The target is a response regulator from an unclassified Sphingomonas, possibly a single domain of it.

Target sequence: MPDRLAIFVVDDDPVFAESPCAMLHGMGHGATMFENANAARDGLSARQPDIVLLDCGLEGLSELTLRNRLQSRHPPIPVIIVSAPRWDAHHQIMRAYGAADVLEKPVTATELAGAITRALTAESS

Starting binder sequence: SDDEEKEEFDSIKKELVEVIRQKLSKEEALDYLKKLKENVEKNKSDDGFEEQKKLLNEVLEEIKQ

Here is the predicted structure of the unmutated complex.
Amino acid sequence: MPDRLAIFVVDDDPVFAESPCAMLHGMGHGATMFENANAARDGLSARQPDIVLLDCGLEGLSELTLRNRLQSRHPPIPVIIVSAPRWDAHHQIMRAYGAADVLEKPVTATELAGAITRALTAESS
Amino acid sequence: SDDEEKEEFDSIKKELVEVIRQKLSKEEALDYLKKLKENVEKNKSDDGFEEQKKLLNEVLEEIKQ
């Protein structure tokens, strides 16, 4: 695992967002929670995360706007999608649209750590 | 700015149509877009509801072709 990372967690269901934050803190990373994609976008003007974790509550299209802005950064900021189970079409589309990874709820610490490692070693998102 | 937002909207639409056509059959794409529309309608108090509705309708029209 790399050293301490700054991670934005975007989730409109605080219970699940708090759980990923506890996992990230247990790994030694800094996590900042946002209720929605627009709040996270505003947070980008204050600081740049190493990774953004997006929850399935953003299954509308606002996450695509945020993802495009993260992708345009230099270097690009990888996005990990956390999504409801059994929505395979959405998972396929998000991966094809360039998500660094897509994880199904509920997420374990092991799964999250693996996704972070893969996202940091990818050539592009 | 309004110009940057329109360019971003058009770019997202084009890429989303392309990805959907690449990964899903037409029948699967219509079903997927129907589910996205249902999610957008359930969250009409969300920021950007009108933009999402517009984008979804335009993507749907392109997929129907």

All structures and binding effects described here are computed predictions, and none has been measured.

## Mutant 1

Problem: In the binder's first helix, Glu15 rests against the target's Tyr97, Leu16 against Leu64 and Tyr97, and Ile20 against Ile93. What does Glu15Ser/Leu16Gln/Ile20Met do?

Solution: Predicted binding is weaker, so the starting design remains the incumbent, the best so far. Ser15 still touches Tyr97, but Gln16 keeps only Leu64, and Met20 just grazes Ile93. Poorer coverage of this hydrophobic patch is a likely cause, though no replacement can be singled out.

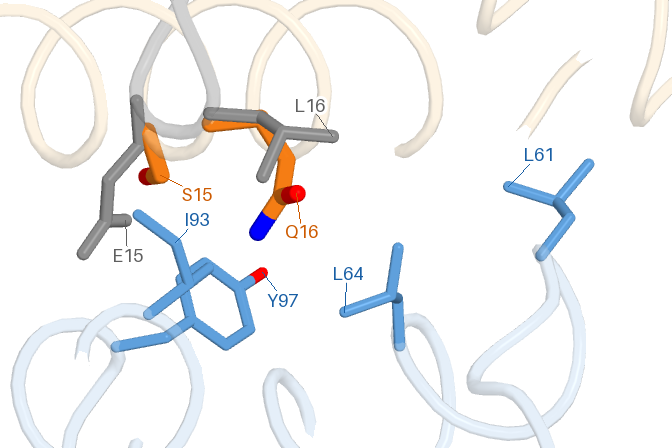
Leu16Gln and Glu15Ser near the target's Leu61, Leu64, Ile93 and Tyr97, with old side chains gray, new ones orange and target residues blue. In every panel, a dashed line is a polar contact in that particular model; the text follows the consensus of the predictions, so the two can differ.

## Mutant 2

Problem: Binder Ile20 touches the target's Ile93. In the second helix, Tyr32 lies against Trp87, Ala89, His90 and Ile93 and hydrogen-bonds to His90, while Lys35 brushes Trp87. How does Ile20Phe/Tyr32Arg/Lys35Asn fare?

Solution: Predicted binding is far weaker, and the binder cannot be placed reliably. Trading a well-seated aromatic ring for a flexible, charged chain is a plausible cause, but the other replacements may contribute.

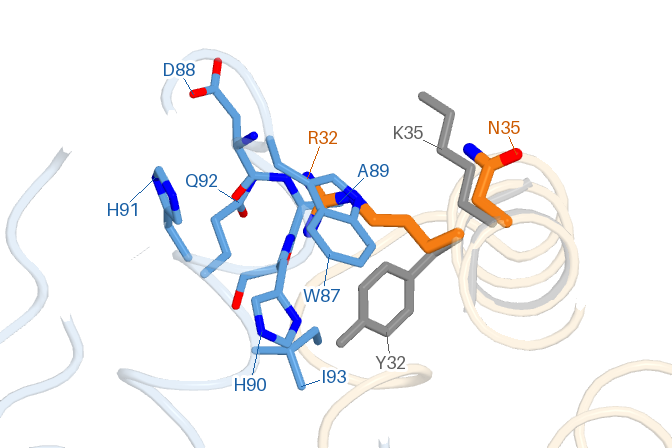
Tyr32Arg and Lys35Asn, overlaid on the earlier design's pose, near the target's Trp87, Ala89, His90 and Ile93.

## Mutant 3

Problem: Val19, in the binder's first helix, sits against the target's Ile93, Ala96 and Tyr97. What follows from Val19Ile?

Solution: Predicted binding is about the same, and the incumbent stays. Isoleucine meets the same residues, so its extra carbon apparently fits without adding anything useful.

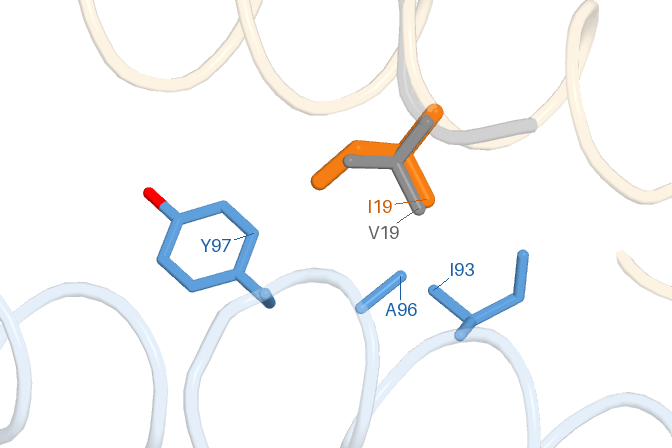
Val19Ile beside the target's Ile93, Ala96 and Tyr97.

## Mutant 4

Problem: Glu8, early in the binder's first helix, forms a salt bridge with the target's Arg69. What is the effect of Glu8Asp?

Solution: There is little change in predicted binding, and Glu8 is retained. The shorter aspartate still pairs with Arg69, suggesting that either acid has enough reach.

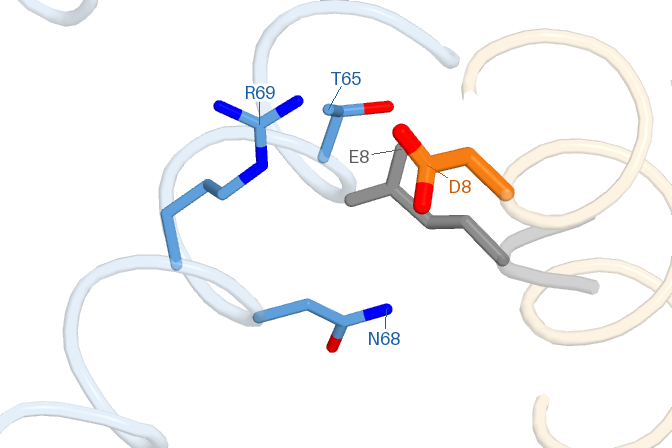
Glu8Asp beside the target's Thr65, Asn68 and Arg69.

## Mutant 5

Problem: Binder Glu8 pairs with the target's Arg69. What happens with Glu8Arg?

Solution: This mutant has weaker predicted binding and is set aside. Arg8 only skims the target's Asn68, the salt bridge disappears, and binder Ile12 loses contact with Leu64. Since aspartate is tolerated, negative charge is probably what this position contributes.

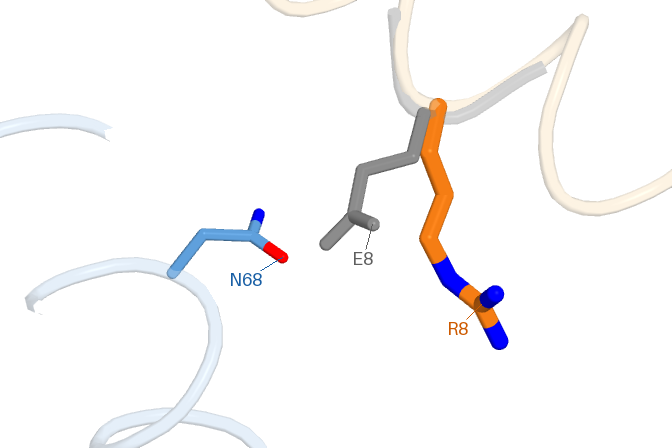
Glu8Arg near the target's Asn68, with the old binder overlaid on the new pose.

## Mutant 6

Problem: Binder Glu15 lies against the target's Tyr97. How does Glu15Arg compare?

Solution: Predicted binding is stronger, and this mutant becomes the incumbent. Arg15 keeps the Tyr97 contact and adds hydrogen bonds to the target's Gln71 and the Tyr97 backbone. A long chain ending in hydrogen-bond donors seems to suit the site, as it can lie along the ring and reach oxygens that glutamate cannot donate to.

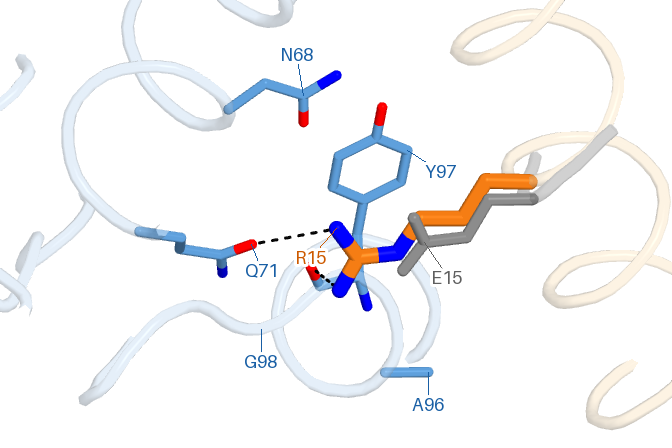
Glu15Arg among the target's Asn68, Gln71, Ala96, Tyr97 and Gly98.

## Mutant 7

Problem: Binder Glu8 bridges to the target's Arg69, and Leu36, in the second helix, touches Leu58 and Trp87. What comes of Glu8Tyr/Leu36Phe?

Solution: Far weaker predicted binding leaves the incumbent in place. No dependable pose emerges, so the new contacts are unknown. Tyrosine cannot supply the salt bridge, and a rigid ring may fit poorly at position 36.

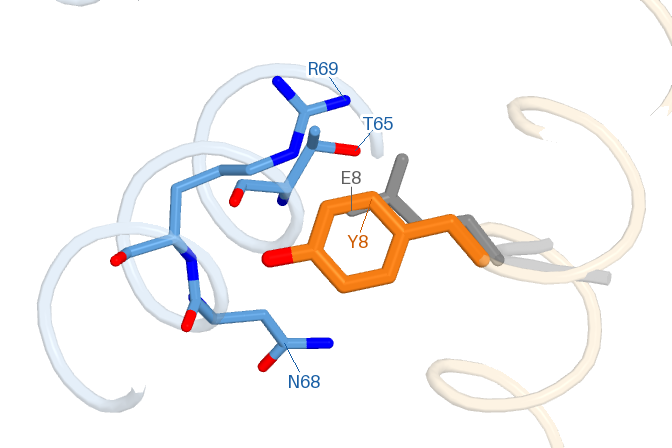
Glu8Tyr, overlaid on the earlier design's pose, near the target's Thr65, Asn68 and Arg69.

## Mutant 8

Problem: Neither Asp46, in a binder loop, nor Leu56, in the third helix, touches the target consistently. What does Asp46Arg/Leu56Tyr bring?

Solution: With stronger predicted binding, both replacements pass into the new incumbent. Arg46 forms a salt bridge with the target's Glu63, and Tyr56 hydrogen-bonds to the Glu59 backbone. Binder Gln52 also gains hydrogen bonds to the backbone of Leu58 and Glu59. Engaging this acidic stretch probably helps, though the credit cannot be divided.

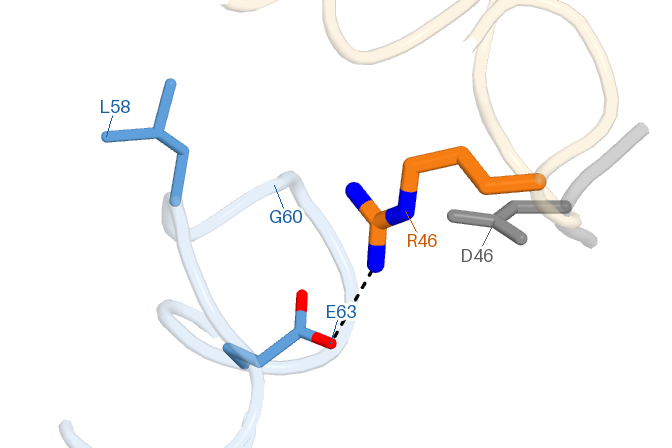
Asp46Arg near the target's Leu58, Gly60 and Glu63.

## Mutant 9

Problem: Binder Ile12 contacts the target's Leu64, Lys23 contacts Ile93 and Ala96, and Leu36 contacts Trp87. Where does Ile12Thr/Lys23Ile/Leu36Lys lead?

Solution: Predicted binding weakens, and the mutant is dropped. Thr12 touches Leu61 and Leu64, Ile23 touches Gln92 and Ala96, and Lys36 stays on Trp87 while hydrogen-bonding to the Leu58 backbone. These contacts do not readily explain the loss, although polar groups at positions 12 and 36 may be costly to bury.

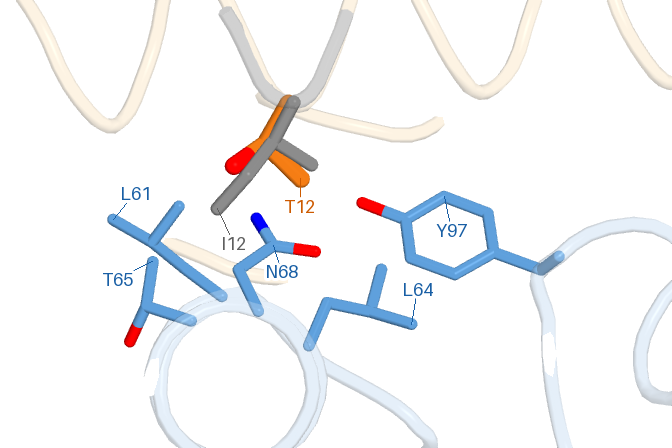
Ile12Thr among the target's Leu61, Leu64, Thr65, Asn68 and Tyr97.

## Mutant 10

Problem: Binder Glu8 touches the target's Thr65 and pairs with Arg69, Ile12 meets Leu64, and Arg15 hydrogen-bonds to Gln71 and the Tyr97 backbone. What about Glu8Asp/Ile12Leu/Arg15Leu?

Solution: Predicted binding is much weaker, so the incumbent holds. Asp8 preserves its contacts and Leu12 spreads across Leu61, Leu64, Thr65 and Tyr97, but Leu15 merely leans on Tyr97. Its missing hydrogen bonds are the likeliest cause, although Ile12Leu is not tested alone.

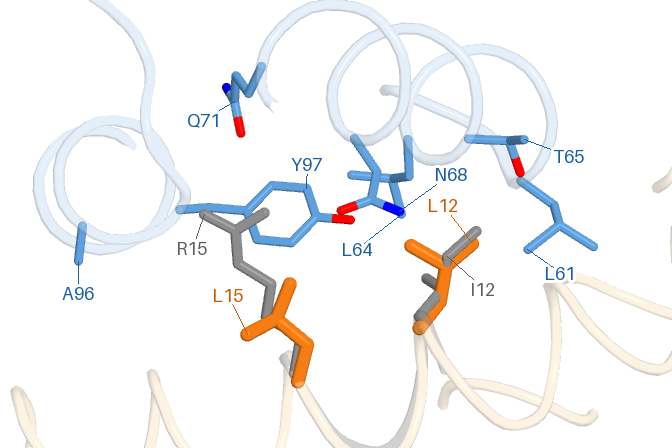
Ile12Leu and Arg15Leu near the target's Leu61, Leu64, Thr65, Gln71 and Tyr97.

## Mutant 11

Problem: Binder Leu36 touches the target's Trp87, and loop residue Gly48 has no lasting contact. Gln52, in the third helix, rests on Gly60 and hydrogen-bonds to the backbone of Leu58 and Glu59. What does Leu36Met/Gly48Asp/Gln52Ser do?

Solution: Predicted binding strengthens, making this the incumbent. Met36 reaches both Trp87 and His90. Asp48 hydrogen-bonds to the target's Ser62 and the backbone of Leu61 and Ser62, while Ser52 bonds to the Leu61 backbone. Binder Val40, Asn43 and Arg46 also settle against Leu58. Together these gains appear to outweigh placing Asp48 near the like-charged Glu63.

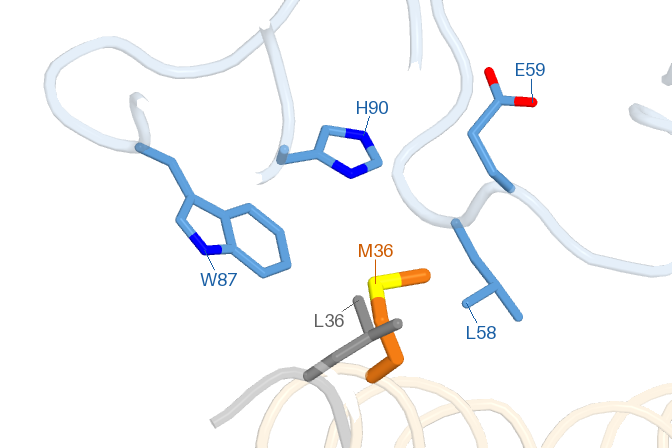
Leu36Met near the target's Leu58, Glu59, Trp87 and His90.

## Mutant 12

Problem: Binder Met36 lies against the target's Trp87 and His90, Arg46 touches Leu58 and pairs with Glu63, and Val59, in the third helix, makes no steady contact. How does Met36Lys/Arg46Asp/Val59Ile perform?

Solution: The mutant is predicted to bind more weakly and is not kept. Lys36 only brushes Glu59 and His90, Asp46 only brushes Leu58, and Ile59 remains uninvolved. Binder Tyr32 also loses its hydrogen bond to His90. The lost packing and salt bridge could both matter.

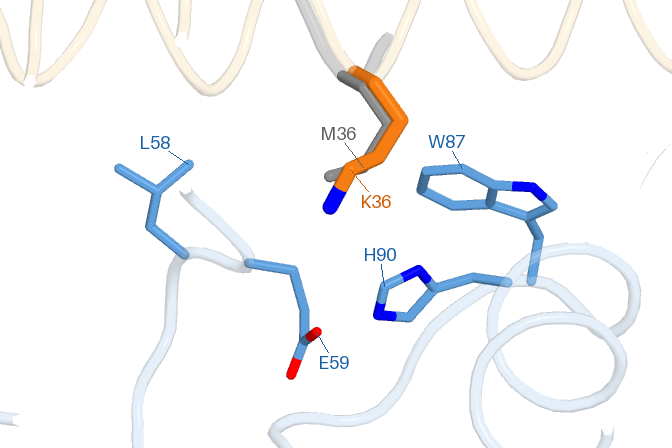
Met36Lys near the target's Leu58, Glu59, Trp87 and His90.

## Mutant 13

Problem: Binder Glu8 pairs with the target's Arg69, Tyr32 covers Trp87, Ala89, His90 and Ile93, and Leu55, in the third helix, touches Leu61. What results from Glu8Asp/Tyr32Asn/Leu55Gly?

Solution: Predicted binding is far weaker, and the incumbent stands. Asp8 keeps the salt bridge, but Asn32 contacts only Trp87, to which it hydrogen-bonds, and Gly55 loses Leu61. Reduced hydrophobic contact probably hurts, and glycine may also loosen the helix.

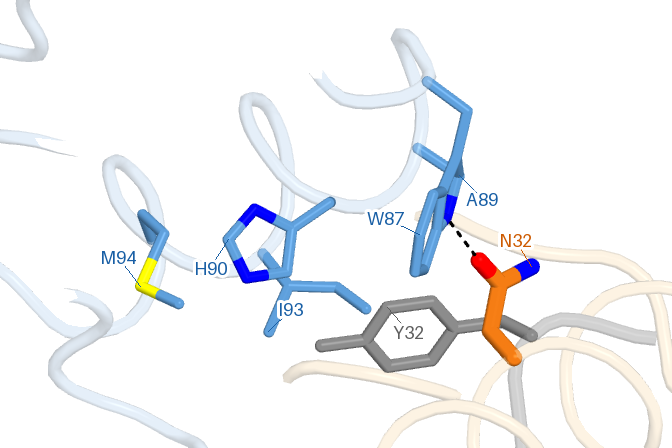
Tyr32Asn near the target's Trp87, Ala89, His90, Ile93 and Met94.

## Mutant 14

Problem: Leu24, in the loop after the binder's first helix, touches the target's Ala89 and Ile93. What does Leu24Asn change?

Solution: Predicted binding is essentially unchanged, and Leu24 stays. Asn24 scarcely reaches Ile93, and binder Lys23 loses that contact, so these interactions seem to contribute little.

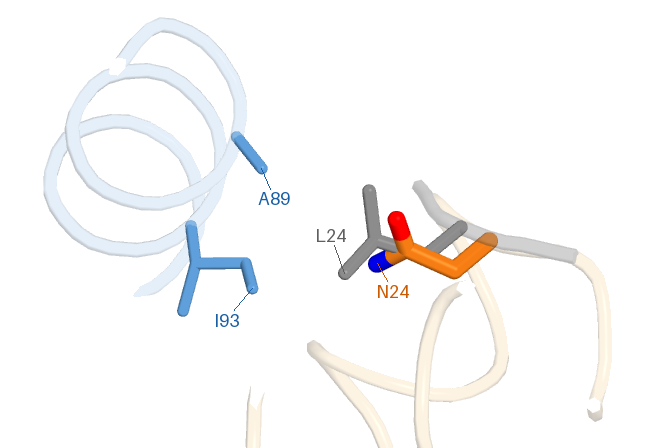
Leu24Asn beside the target's Ala89 and Ile93.

## Mutant 15

Problem: In the binder's first helix, Glu8 pairs with the target's Arg69, Phe9 touches Leu61, and Arg15 hydrogen-bonds to Gln71 and the Tyr97 backbone. How does Glu8Asp/Phe9Tyr/Arg15Lys compare?

Solution: The incumbent remains, as predicted binding is about level. Each new residue preserves its predecessor's contacts, and Asp8 adds Thr65. Lysine, another long, positively charged donor, appears able to stand in for arginine.

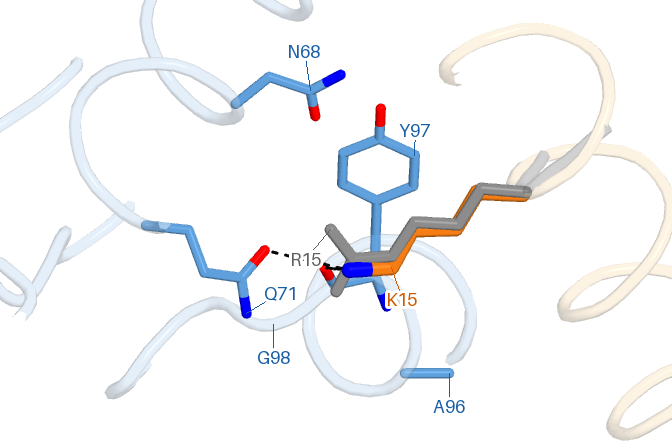
Arg15Lys among the target's Asn68, Gln71, Ala96, Tyr97 and Gly98.

## Mutant 16

Problem: Binder Glu8 and Arg46 form salt bridges with the target's Arg69 and Glu63, respectively, and Arg15 links Gln71 and Tyr97. What follows from Glu8Leu/Arg15Gln/Arg46Asp?

Solution: Predicted binding is weaker, and nothing is carried forward. Leu8 touches only Thr65, Gln15 hydrogen-bonds to Tyr97 but misses Gln71, and Asp46 has no stable contact. The loss of these polar links probably accounts for the decline, in unknown shares.

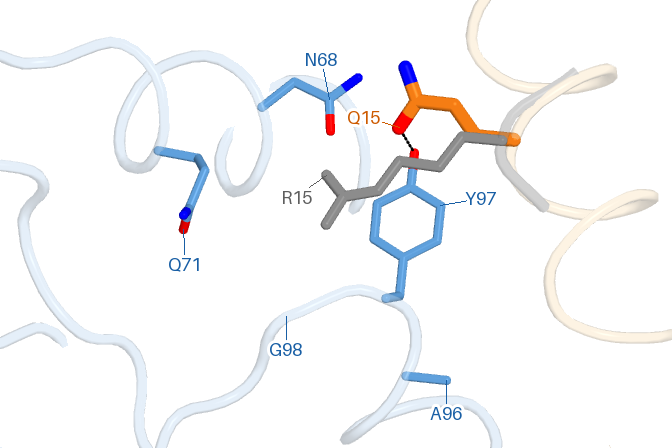
Arg15Gln among the target's Asn68, Gln71, Ala96, Tyr97 and Gly98.

## Mutant 17

Problem: Asn43, in the loop after the binder's second helix, rests on the target's Leu58. What is the effect of Asn43His?

Solution: No clear change in predicted binding appears, so Asn43 is kept. His43 also rests on Leu58. Binder Asn39 gains contacts with Leu58 and the Gly57 backbone, while Asp48 loses its packing against Ser62, and these shifts may cancel.

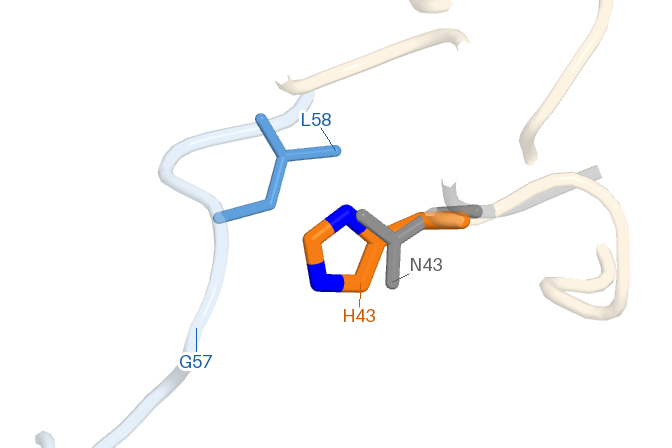
Asn43His beside the target's Gly57 and Leu58.

## Mutant 18

Problem: Binder Arg15 hydrogen-bonds to the target's Gln71 and Tyr97 backbone, Met36 touches Trp87 and His90, and Asn39, in the second helix, grazes Leu58 and Trp87. What does Arg15Val/Met36Trp/Asn39Tyr do?

Solution: Predicted binding is far weaker, and the mutant is discarded. Val15 touches Tyr97 without hydrogen bonding. Trp36 leaves Trp87 and His90 for Leu58, Glu59 and Gly60, bonding to the Glu59 backbone. Tyr39 meets Leu58, while binder Val40 and Asn43 lose it. The rings may displace useful contacts, compounding the loss at position 15.

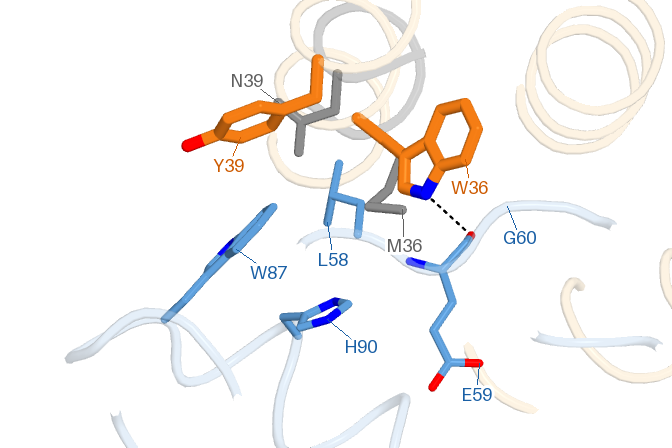
Met36Trp and Asn39Tyr near the target's Leu58, Glu59, Gly60, Trp87 and His90.

## The final design

The best design is mutant 11, which carries Glu15Arg/Leu36Met/Asp46Arg/Gly48Asp/Gln52Ser/Leu56Tyr. Its interface is modelled with confidence, and its predicted binding is far stronger than that of the starting design.

Final binder sequence: SDDEEKEEFDSIKKRLVEVIRQKLSKEEALDYLKKMKENVEKNKSRDDFEESKKLYNEVLEEIKQ

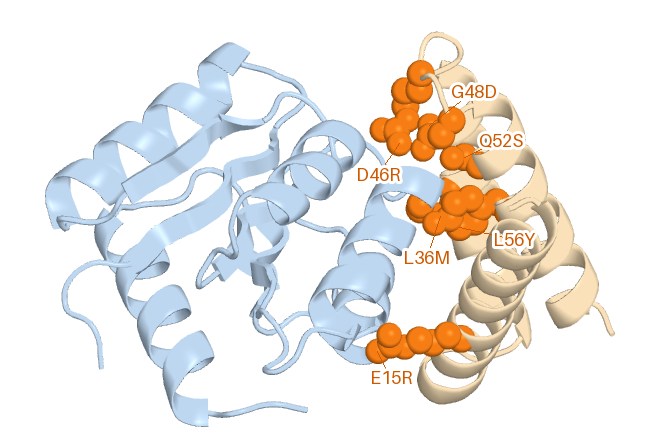
The final complex, with the target pale blue, the binder pale orange and side chains that differ from the start shown as orange spheres.

## What the target wants

The predictions favor a hydrophobic contact surface supported by well-placed polar groups. The clearest evidence is for an acid at binder position 8, facing the target's Arg69, and a long, positively charged donor at position 15, reaching Gln71 and the Tyr97 backbone.

Other preferences rest mainly on combined replacements. They favor binder Tyr32 and the flexible, nonpolar Met36 against the target's Trp87 and His90, with hydrophobic residues at positions 12, 19, 20 and 55 covering Leu61, Leu64, Ile93 and Tyr97. Along the target's Leu58 to Glu63 stretch, they favor Arg46 for its salt bridge and Asp48, Ser52 and Tyr56 for backbone hydrogen bonds.

Val19Ile, Leu24Asn and Asn43His are tolerated without predicted gain. The predictions argue against reversing the charge at position 8 and, less directly, against removing the donor at 15, replacing Tyr32, putting lysine or an aromatic ring at 36, or returning an acid to 46.